Single substitutions in a nanobody against a bacterial nucleotidyltransferase

The surface this nanobody covers on the bacterial nucleotidyltransferase takes in a helix with exposed aromatic and charged side chains, the neighbouring strands, and some nearby loops. Everything below, structures and outcomes alike, comes from computation, and none of it has been measured.

Target: MLSATEAAALREFVTHVREALGSDLRAARLFGSRARGEGHEYSDLDVALIVSPRGRARRYAVYDLAFDVGLAHGVEISPLVIEEERLDHLRRRERLIAHAIDVDGIPLT

Starting nanobody: DVQLQASGGGSVQAGGSLRLSCVASQNIAGMYRLGWYRQVPGSQRERVALIVEDRKKYAGSVEGRFTISRDNAKNSIYLQMNNLKPEDSAVYYCRAGSSTSYWGQGTQVTVSS

Structure prediction before any mutation:
């Protein structure tokens, strides 16, 4: 599963995102190959950050945090900042990304 | 599958410039993450430059010297490298995609002092 380094990087990343967004961060979930038990230790850590519209407006701060925390820990954090309503729409349309987040995903919050 | 073909590497004197190109076999307009990475033998591949949506980020060691760009009409990603230093010598790999990533075969950059 996740290495100690990867887990520490994700905790730090989510902590910083929560500090930046407050209640506008509705949930954070690991998804993608690492959430499915696939890939390897240096595969991307795909993180869905489910947010309010105000939270989405601050996505570049989230991208910067992912880059900086990832660099500090030697891991690749790949954030997907998605509005709650947009994710609901994708759920209703049964899109693959919604399944990857909801079914394969692992809560980080 | 998306196939990426990297080119533009070569030998150059310190202070020189090179422009790397990466041509994708499919449309890249909708791809979430585009990037350039580099690797020297015996080290981990390191991130050099990324585009995430419209946000560009660079490793500190190259900021101000390197510029990443994309040309969706040509399905291409570029890395303009100015003021090159010997420590920039590496195999450079382009990357495109999101949770499934596609990698170029690499192009060698050699900077002599």
């Amino acid at each position: 599963m996740l290495s100690a380094t990867e887990a520490a990087a994700l905790r730090e990343f989510v902590t910083h995102v929560r500090e930046a967004l407050g209640s506008d961060l509705r949930a954070a979930r690991l998804f993608g190959s690492r959430a499915r038990g696939e890939g390897h230790e240096y595969s991307d850590l795909d993180v869905a950050l489910i947010v309010s519209p105000r939270g989405r407006a601050r996505r570049y701060a989230v991208y910067d945090l992912a880059f900086d925390v990832g660099l500090a820990h030697g891991v690749e954090i790949s954030p997907l900042v998605i509005e709650e309503e947009r994710l609901d729409h994708l759920r209703r349309r049964e899109r693959l990304i919604a399944h990857a987040i909801d079914v394969d995903g692992i809560p980080l919050t | 599958d998306v196939q990426l073909q990297a080119s533009g590497g070569g030998s150059v004197q310190a202070g020189g410039s090179l422009r790397l190109s990466c041509v994708a076999s499919q449309n890249i307009a909708g791809m979430y993450r585009l990037g350039w990475y580099r690797q020297v033998p015996g080290s981990q591949r390191e991130r050099v430059a990324l585009i995430v949506e419209d946000r560009k980020k660079y490793a500190g060691s190259v900021e101000g010297r390197f510029t990443i760009s994309r040309d969706n009409a040509k399905n291409s990603i570029y890395l303009q490298m100015n003021n090159l230093k010997p420590e920039d010598s590496a195999v450079y790999y382009c990357r495109a995609g999101s949770s499934t990533s596609y990698w170029g075969q690499g192009t060698q950059v050699t900077v002599s002092s």

Numbering runs sequentially along each chain and follows no antibody scheme. Each mutant is one substitution in the binder, made on the running best and compared with it.

Mutant 1. K57R changes a CDR2 lysine that lies against the target's D64 and F67 and forms a salt bridge with its D68. With K57R in place, the target is predicted to be engaged better than by the starting design. The arginine keeps those contacts and also pairs with D64, while binder E53 settles against target Y60. The broad guanidinium group probably spans the aspartates more easily than an amine can. K57R is carried forward.

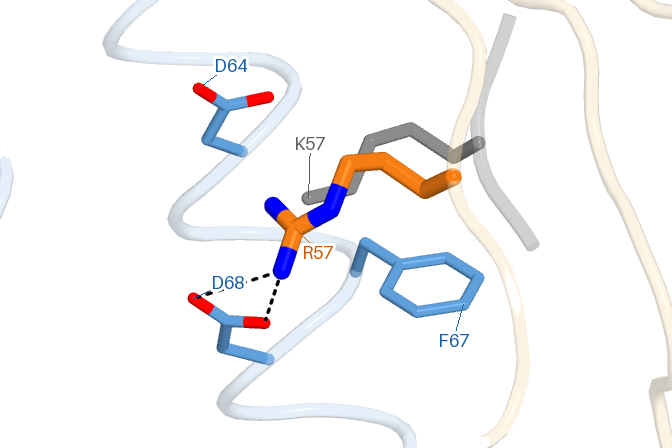
K57R beside target D64, F67 and D68, with the old side chain in gray, the new one in orange and target residues in blue. Here and below, any dashes link polar atoms that lie close in one sampled model; some don't hold up in repeat predictions, and the text doesn't count them.

Mutant 2. L50D replaces a CDR2 leucine that rests on target F67. Going by the model, L50D probably impairs binding severely. No reliable bound arrangement emerges, so there are no new contacts to read. A likely reason is that a carboxylate is costly to bury against a phenyl ring, especially with the target's acidic E76 nearby. The leucine stays.

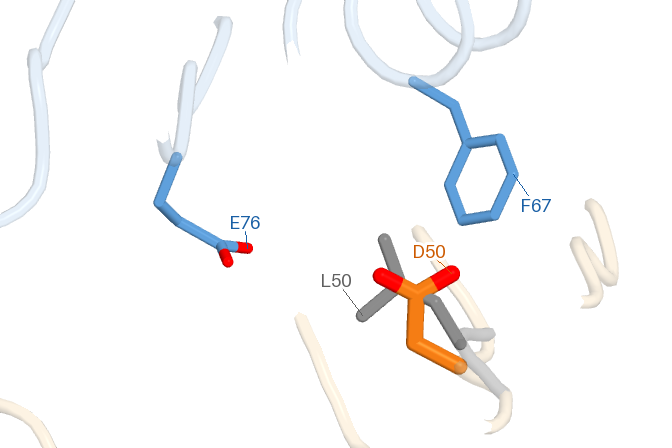
L50D laid onto the earlier design's pose, with target F67 and E76.

Mutant 3. R55W swaps a CDR2 arginine that leans on target Y60 and pairs with target D64. It leaves the binder's predicted hold tighter than that of the running best. The tryptophan contacts the target's Y60, Y63 and F67 and hydrogen bonds to D64, so wider aromatic packing seems to outweigh the lost salt bridge. Elsewhere, binder Y32 gives up target Y63 and the P79 backbone for L80, binder R33 switches from target E76 to D44, and binder E53 pairs with target R56. R55W is kept.

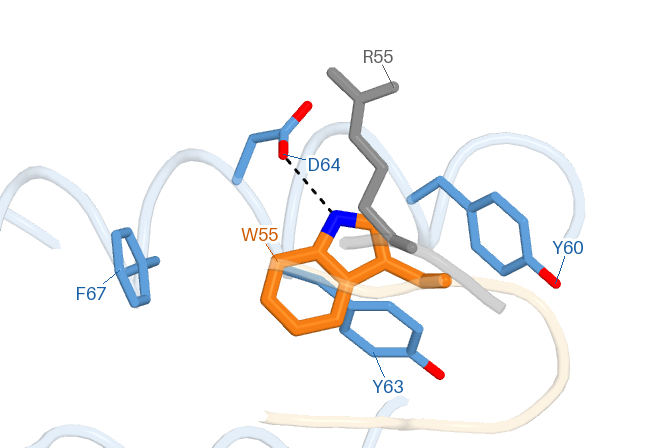
R55W with target Y60, Y63, D64 and F67.

Mutant 4. V52Q alters a CDR2 valine that touches target Y63. The thing to know about V52Q is that it strengthens the computed interaction. Glutamine still lies against Y63 and adds a hydrogen bond to the backbone of target P79, presumably because it has the reach and the polar tip that valine lacks. It joins the running best.

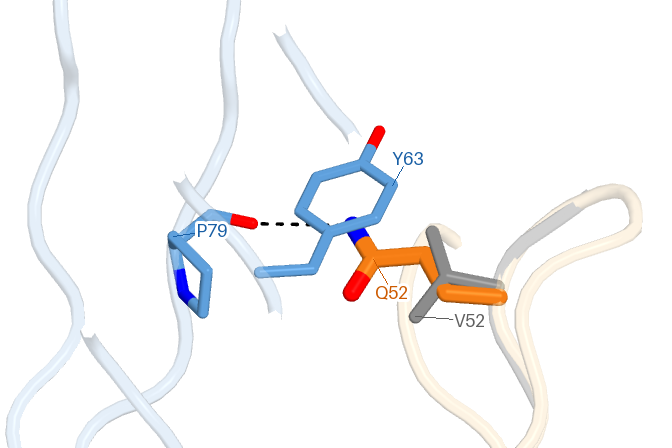
V52Q with target Y63 and P79.

Mutant 5. R57I returns to the binder arginine that pairs with target D64 and D68 and rests on F67. With isoleucine there, the modelled target is engaged far worse than by the running best, and the complex cannot be placed with confidence. Since both lysine and arginine give a bound model, I infer that this spot needs a long, positive side chain, and that a hydrophobic group beside F67 is not enough. R57 remains.

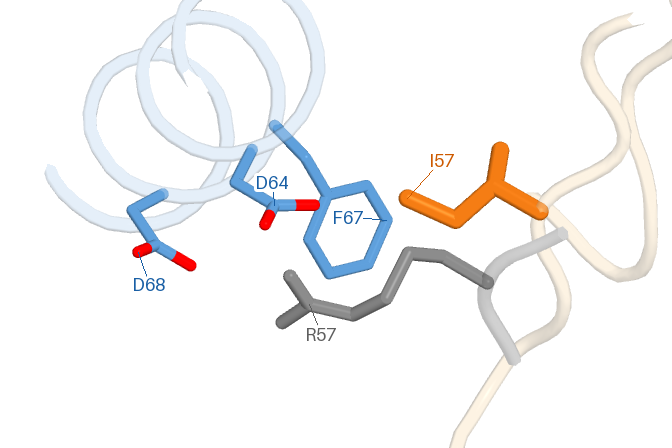
R57I with target D64, F67 and D68.

Mutant 6. Y32F removes the hydroxyl from a CDR1 tyrosine that contacts target F31, S78, P79 and L80 and hydrogen bonds to D46. It probably makes no real difference to predicted binding. Phenylalanine holds on to F31, P79 and L80 but loses S78 and D46, while binder R33 picks up target D46 and binder S99 picks up target I97. Either the hydroxyl is worth little or those gains offset its loss. The running best keeps Y32.

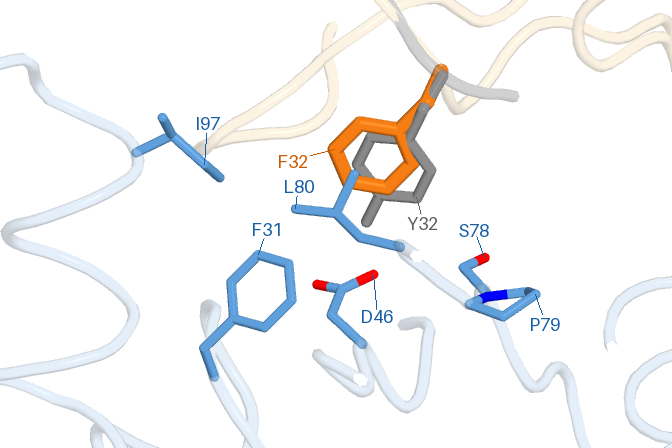
Y32F with target F31, D46, S78, P79, L80 and I97.

Mutant 7. R33Q replaces a CDR1 arginine whose only steady contact at this stage is with target S78. The expected hold on the target comes out tighter than with the running best. Glutamine both touches S78 and hydrogen bonds to it. Binder R95 gains packing on target D44 and a salt bridge with D46, binder Y37 moves its hydrogen bond from target E76 to D44, and binder R47 lets go of the target V75 backbone. A smaller, neutral residue may give R95 better access to the acids. R33Q is adopted.

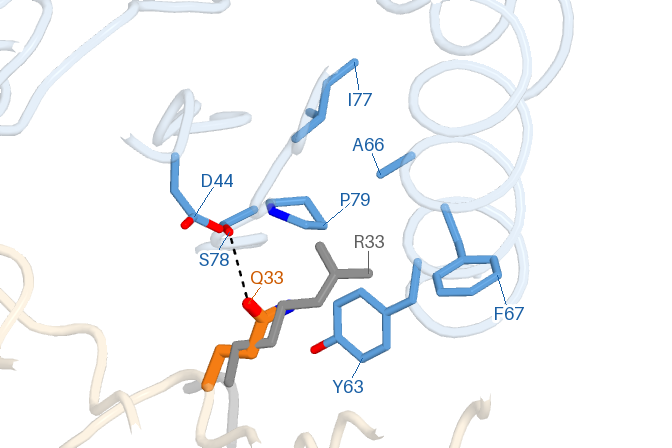
R33Q with target D44, Y63, A66, F67, I77, S78 and P79.

Mutant 8. D54E lengthens a CDR2 aspartate that sits against target Y60 and hydrogen bonds to it through the binder backbone. In the prediction, it leaves the interaction with the target essentially alone. Glutamate makes the same contacts, as one might expect when the hydrogen bond belongs to the main chain. D54 stays.

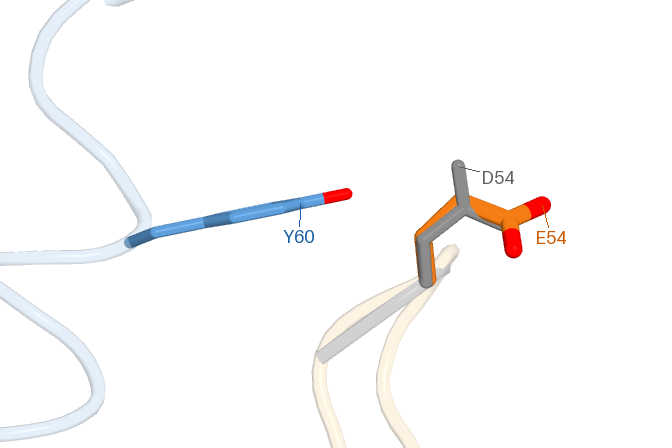
D54E with target Y60.

Mutant 9. D54G removes that same side chain from beside target Y60 altogether. With D54G in place, the target is predicted to be engaged about as well as by the running best. The packing disappears but the backbone hydrogen bond survives, which suggests that the side chain contributes little. The substitution is not taken up.

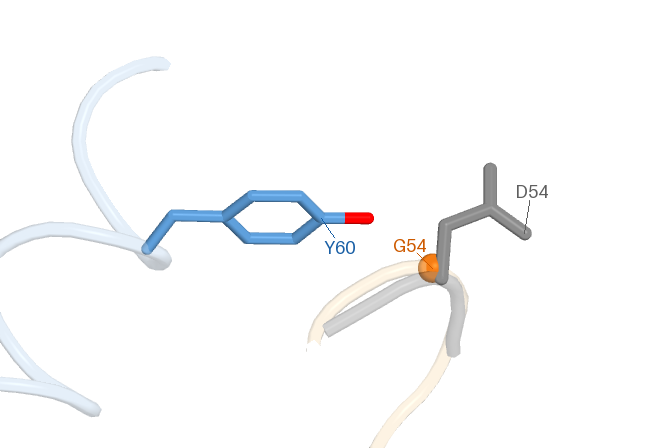
D54G with target Y60.

Mutant 10. S101T adds a methyl group to a CDR3 serine that only grazes target D46. By the calculation, S101T probably impairs binding. Threonine is just as marginal a contact, yet hydrogen bonds vanish elsewhere: binder Q33 to target S78, binder Y37 to target D44, and binder E53 to target Y63. The branched side chain might shift the loop, but its own contacts do not explain the result. Serine is retained.

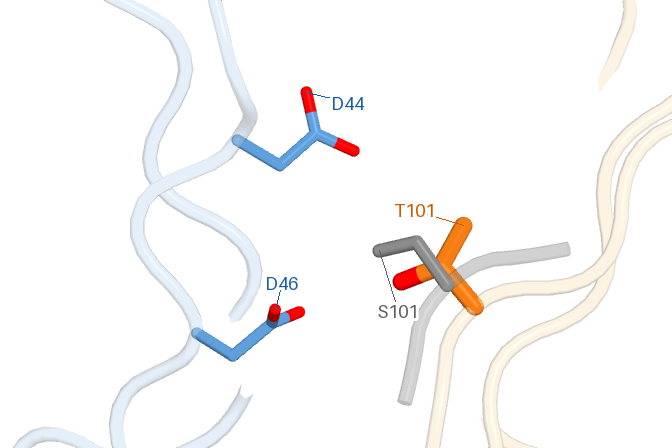
S101T with target D44 and D46.

Mutant 11. R95N changes a CDR3 arginine that lies against target D44 and forms salt bridges with D44 and D46. It leaves the modelled hold far looser than that of the running best. Asparagine makes no lasting contact with the target. Binder Y37 also loses its bond to D44, and binder S99 comes away from target L96 and I97. A short, neutral side chain apparently cannot reach or balance this acidic patch, so R95 stays.

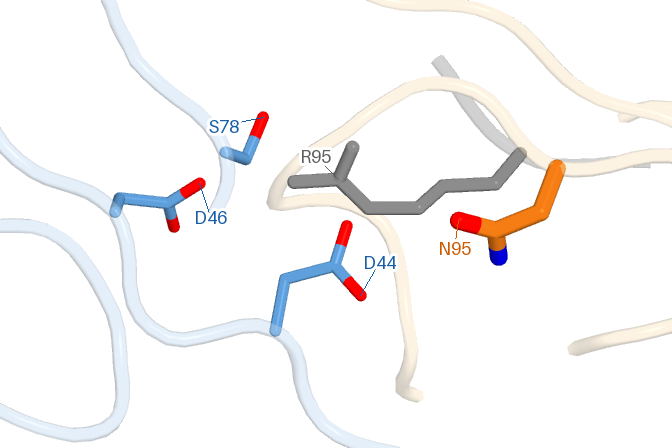
R95N with target D44, D46 and S78.

Mutant 12. G97K puts a side chain on a CDR3 glycine that has no consistent contact with the target. The predicted effect is a stronger interaction than the running best achieves. The lysine pairs with target D44 and D46 and lies against S78. Binder R95 eases off its packing on D44 and gains a salt bridge with target E76, binder Y37 returns from D44 to E76, and binder Q33 loses its hydrogen bond to S78. The extra positive charge likely lets the binder cover the acidic patch more fully. G97K is carried forward.

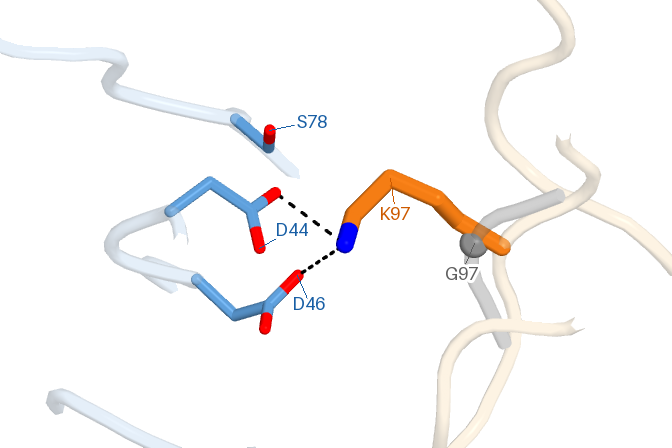
G97K with target D44, D46 and S78.

Mutant 13. Y58R replaces a CDR2 tyrosine that scarcely reaches target F67. With arginine there, the target is expected to be engaged about as well as by the running best. The new side chain is equally peripheral and finds no acidic partner, which is probably why its charge adds nothing. Y58 is kept.

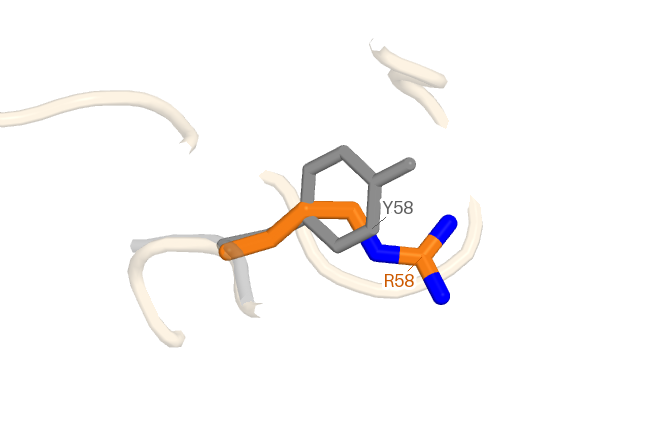
Y58R, with no target residue close enough to be drawn.

Mutant 14. Y32I revisits the CDR1 tyrosine, which now contacts target F31, S78, P79 and L80 and hydrogen bonds to D46 and the S78 backbone. In the model, Y32I probably impairs binding. Isoleucine retains only L80, and binder S99 loses target L96 and I97. Since phenylalanine was tolerated earlier, the flat ring seems to matter more than the hydroxyl. Tyrosine stays.

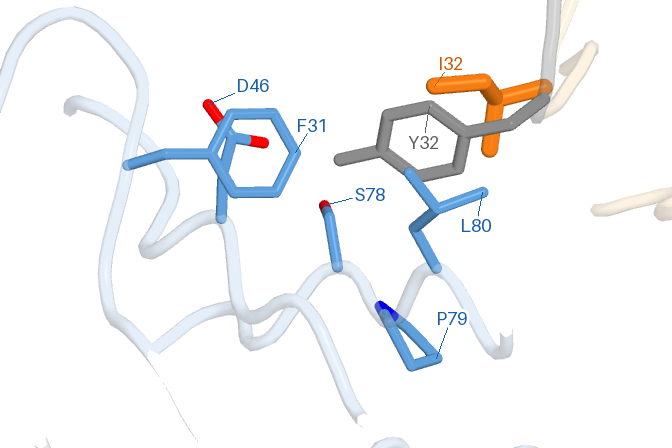
Y32I with target F31, D46, S78, P79 and L80.

Mutant 15. Y58V shrinks the binder tyrosine at the fringe of target F67. It leaves the predicted hold about as it was. Valine also just brushes F67, and with aromatic, charged and small side chains faring alike, the position appears to lie outside the working interface. The running best is unchanged.

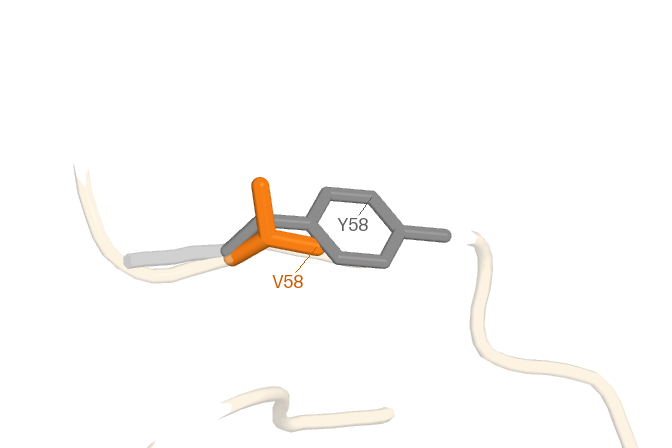
Y58V, with no target residue close enough to be drawn.

Mutant 16. S99A takes the hydroxyl off a CDR3 serine that rests on target L96 and I97. The thing to know about S99A is that it leaves the computed interaction more or less alone. Alanine touches the same residues, suggesting a simple close fit that does not need the hydroxyl. S99 is retained.

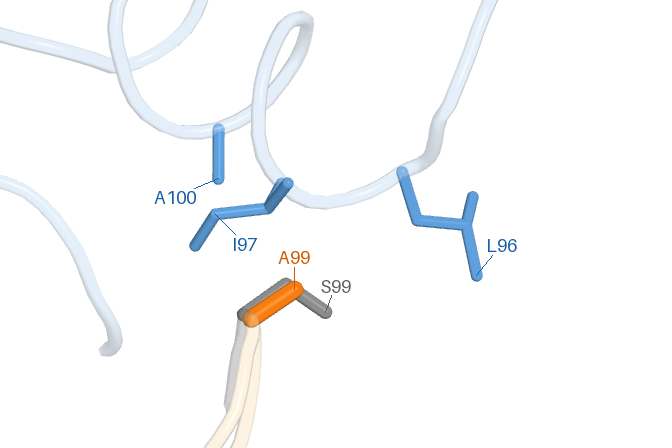
S99A with target L96, I97 and A100.

The best design overall is mutant 12, which carries R33Q/V52Q/R55W/K57R/G97K. It has a confidently modelled interface and is predicted to bind far better than the start.

Final nanobody: DVQLQASGGGSVQAGGSLRLSCVASQNIAGMYQLGWYRQVPGSQRERVALIQEDWKRYAGSVEGRFTISRDNAKNSIYLQMNNLKPEDSAVYYCRAKSSTSYWGQGTQVTVSS

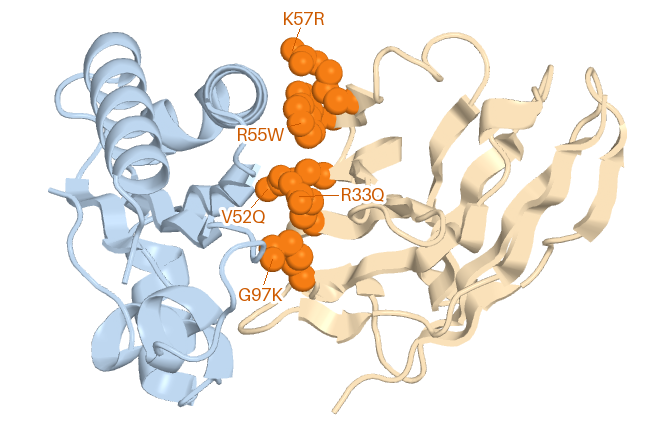
The final complex, with the target in pale blue, the binder in pale orange and the side chains that differ from the start as orange spheres.

So what does this target want? The predictions favor long, positive side chains facing its acidic areas: binder R95 and K97 at target D44, D46 and E76, and binder R57 by target D64 and D68. Framework Y37 and R47 also engage target E76, and binder E53 pairs with target R56 and R59, though none of these was varied. Charge seems to help only where it has a partner, since neutral glutamine does better than arginine at binder 33.

Between the charges, the models favor tryptophan at binder 55 against target Y60, Y63 and F67, leucine at 50 on F67, glutamine at 52 reaching the target P79 backbone, and an aromatic ring at 32 over target F31, P79 and L80. Binder positions 54, 58 and 99 tolerate the replacements tried. The predictions argue against an acid at 50, shorter uncharged residues at 57 or 95, a branched aliphatic residue at 32, and threonine at 101.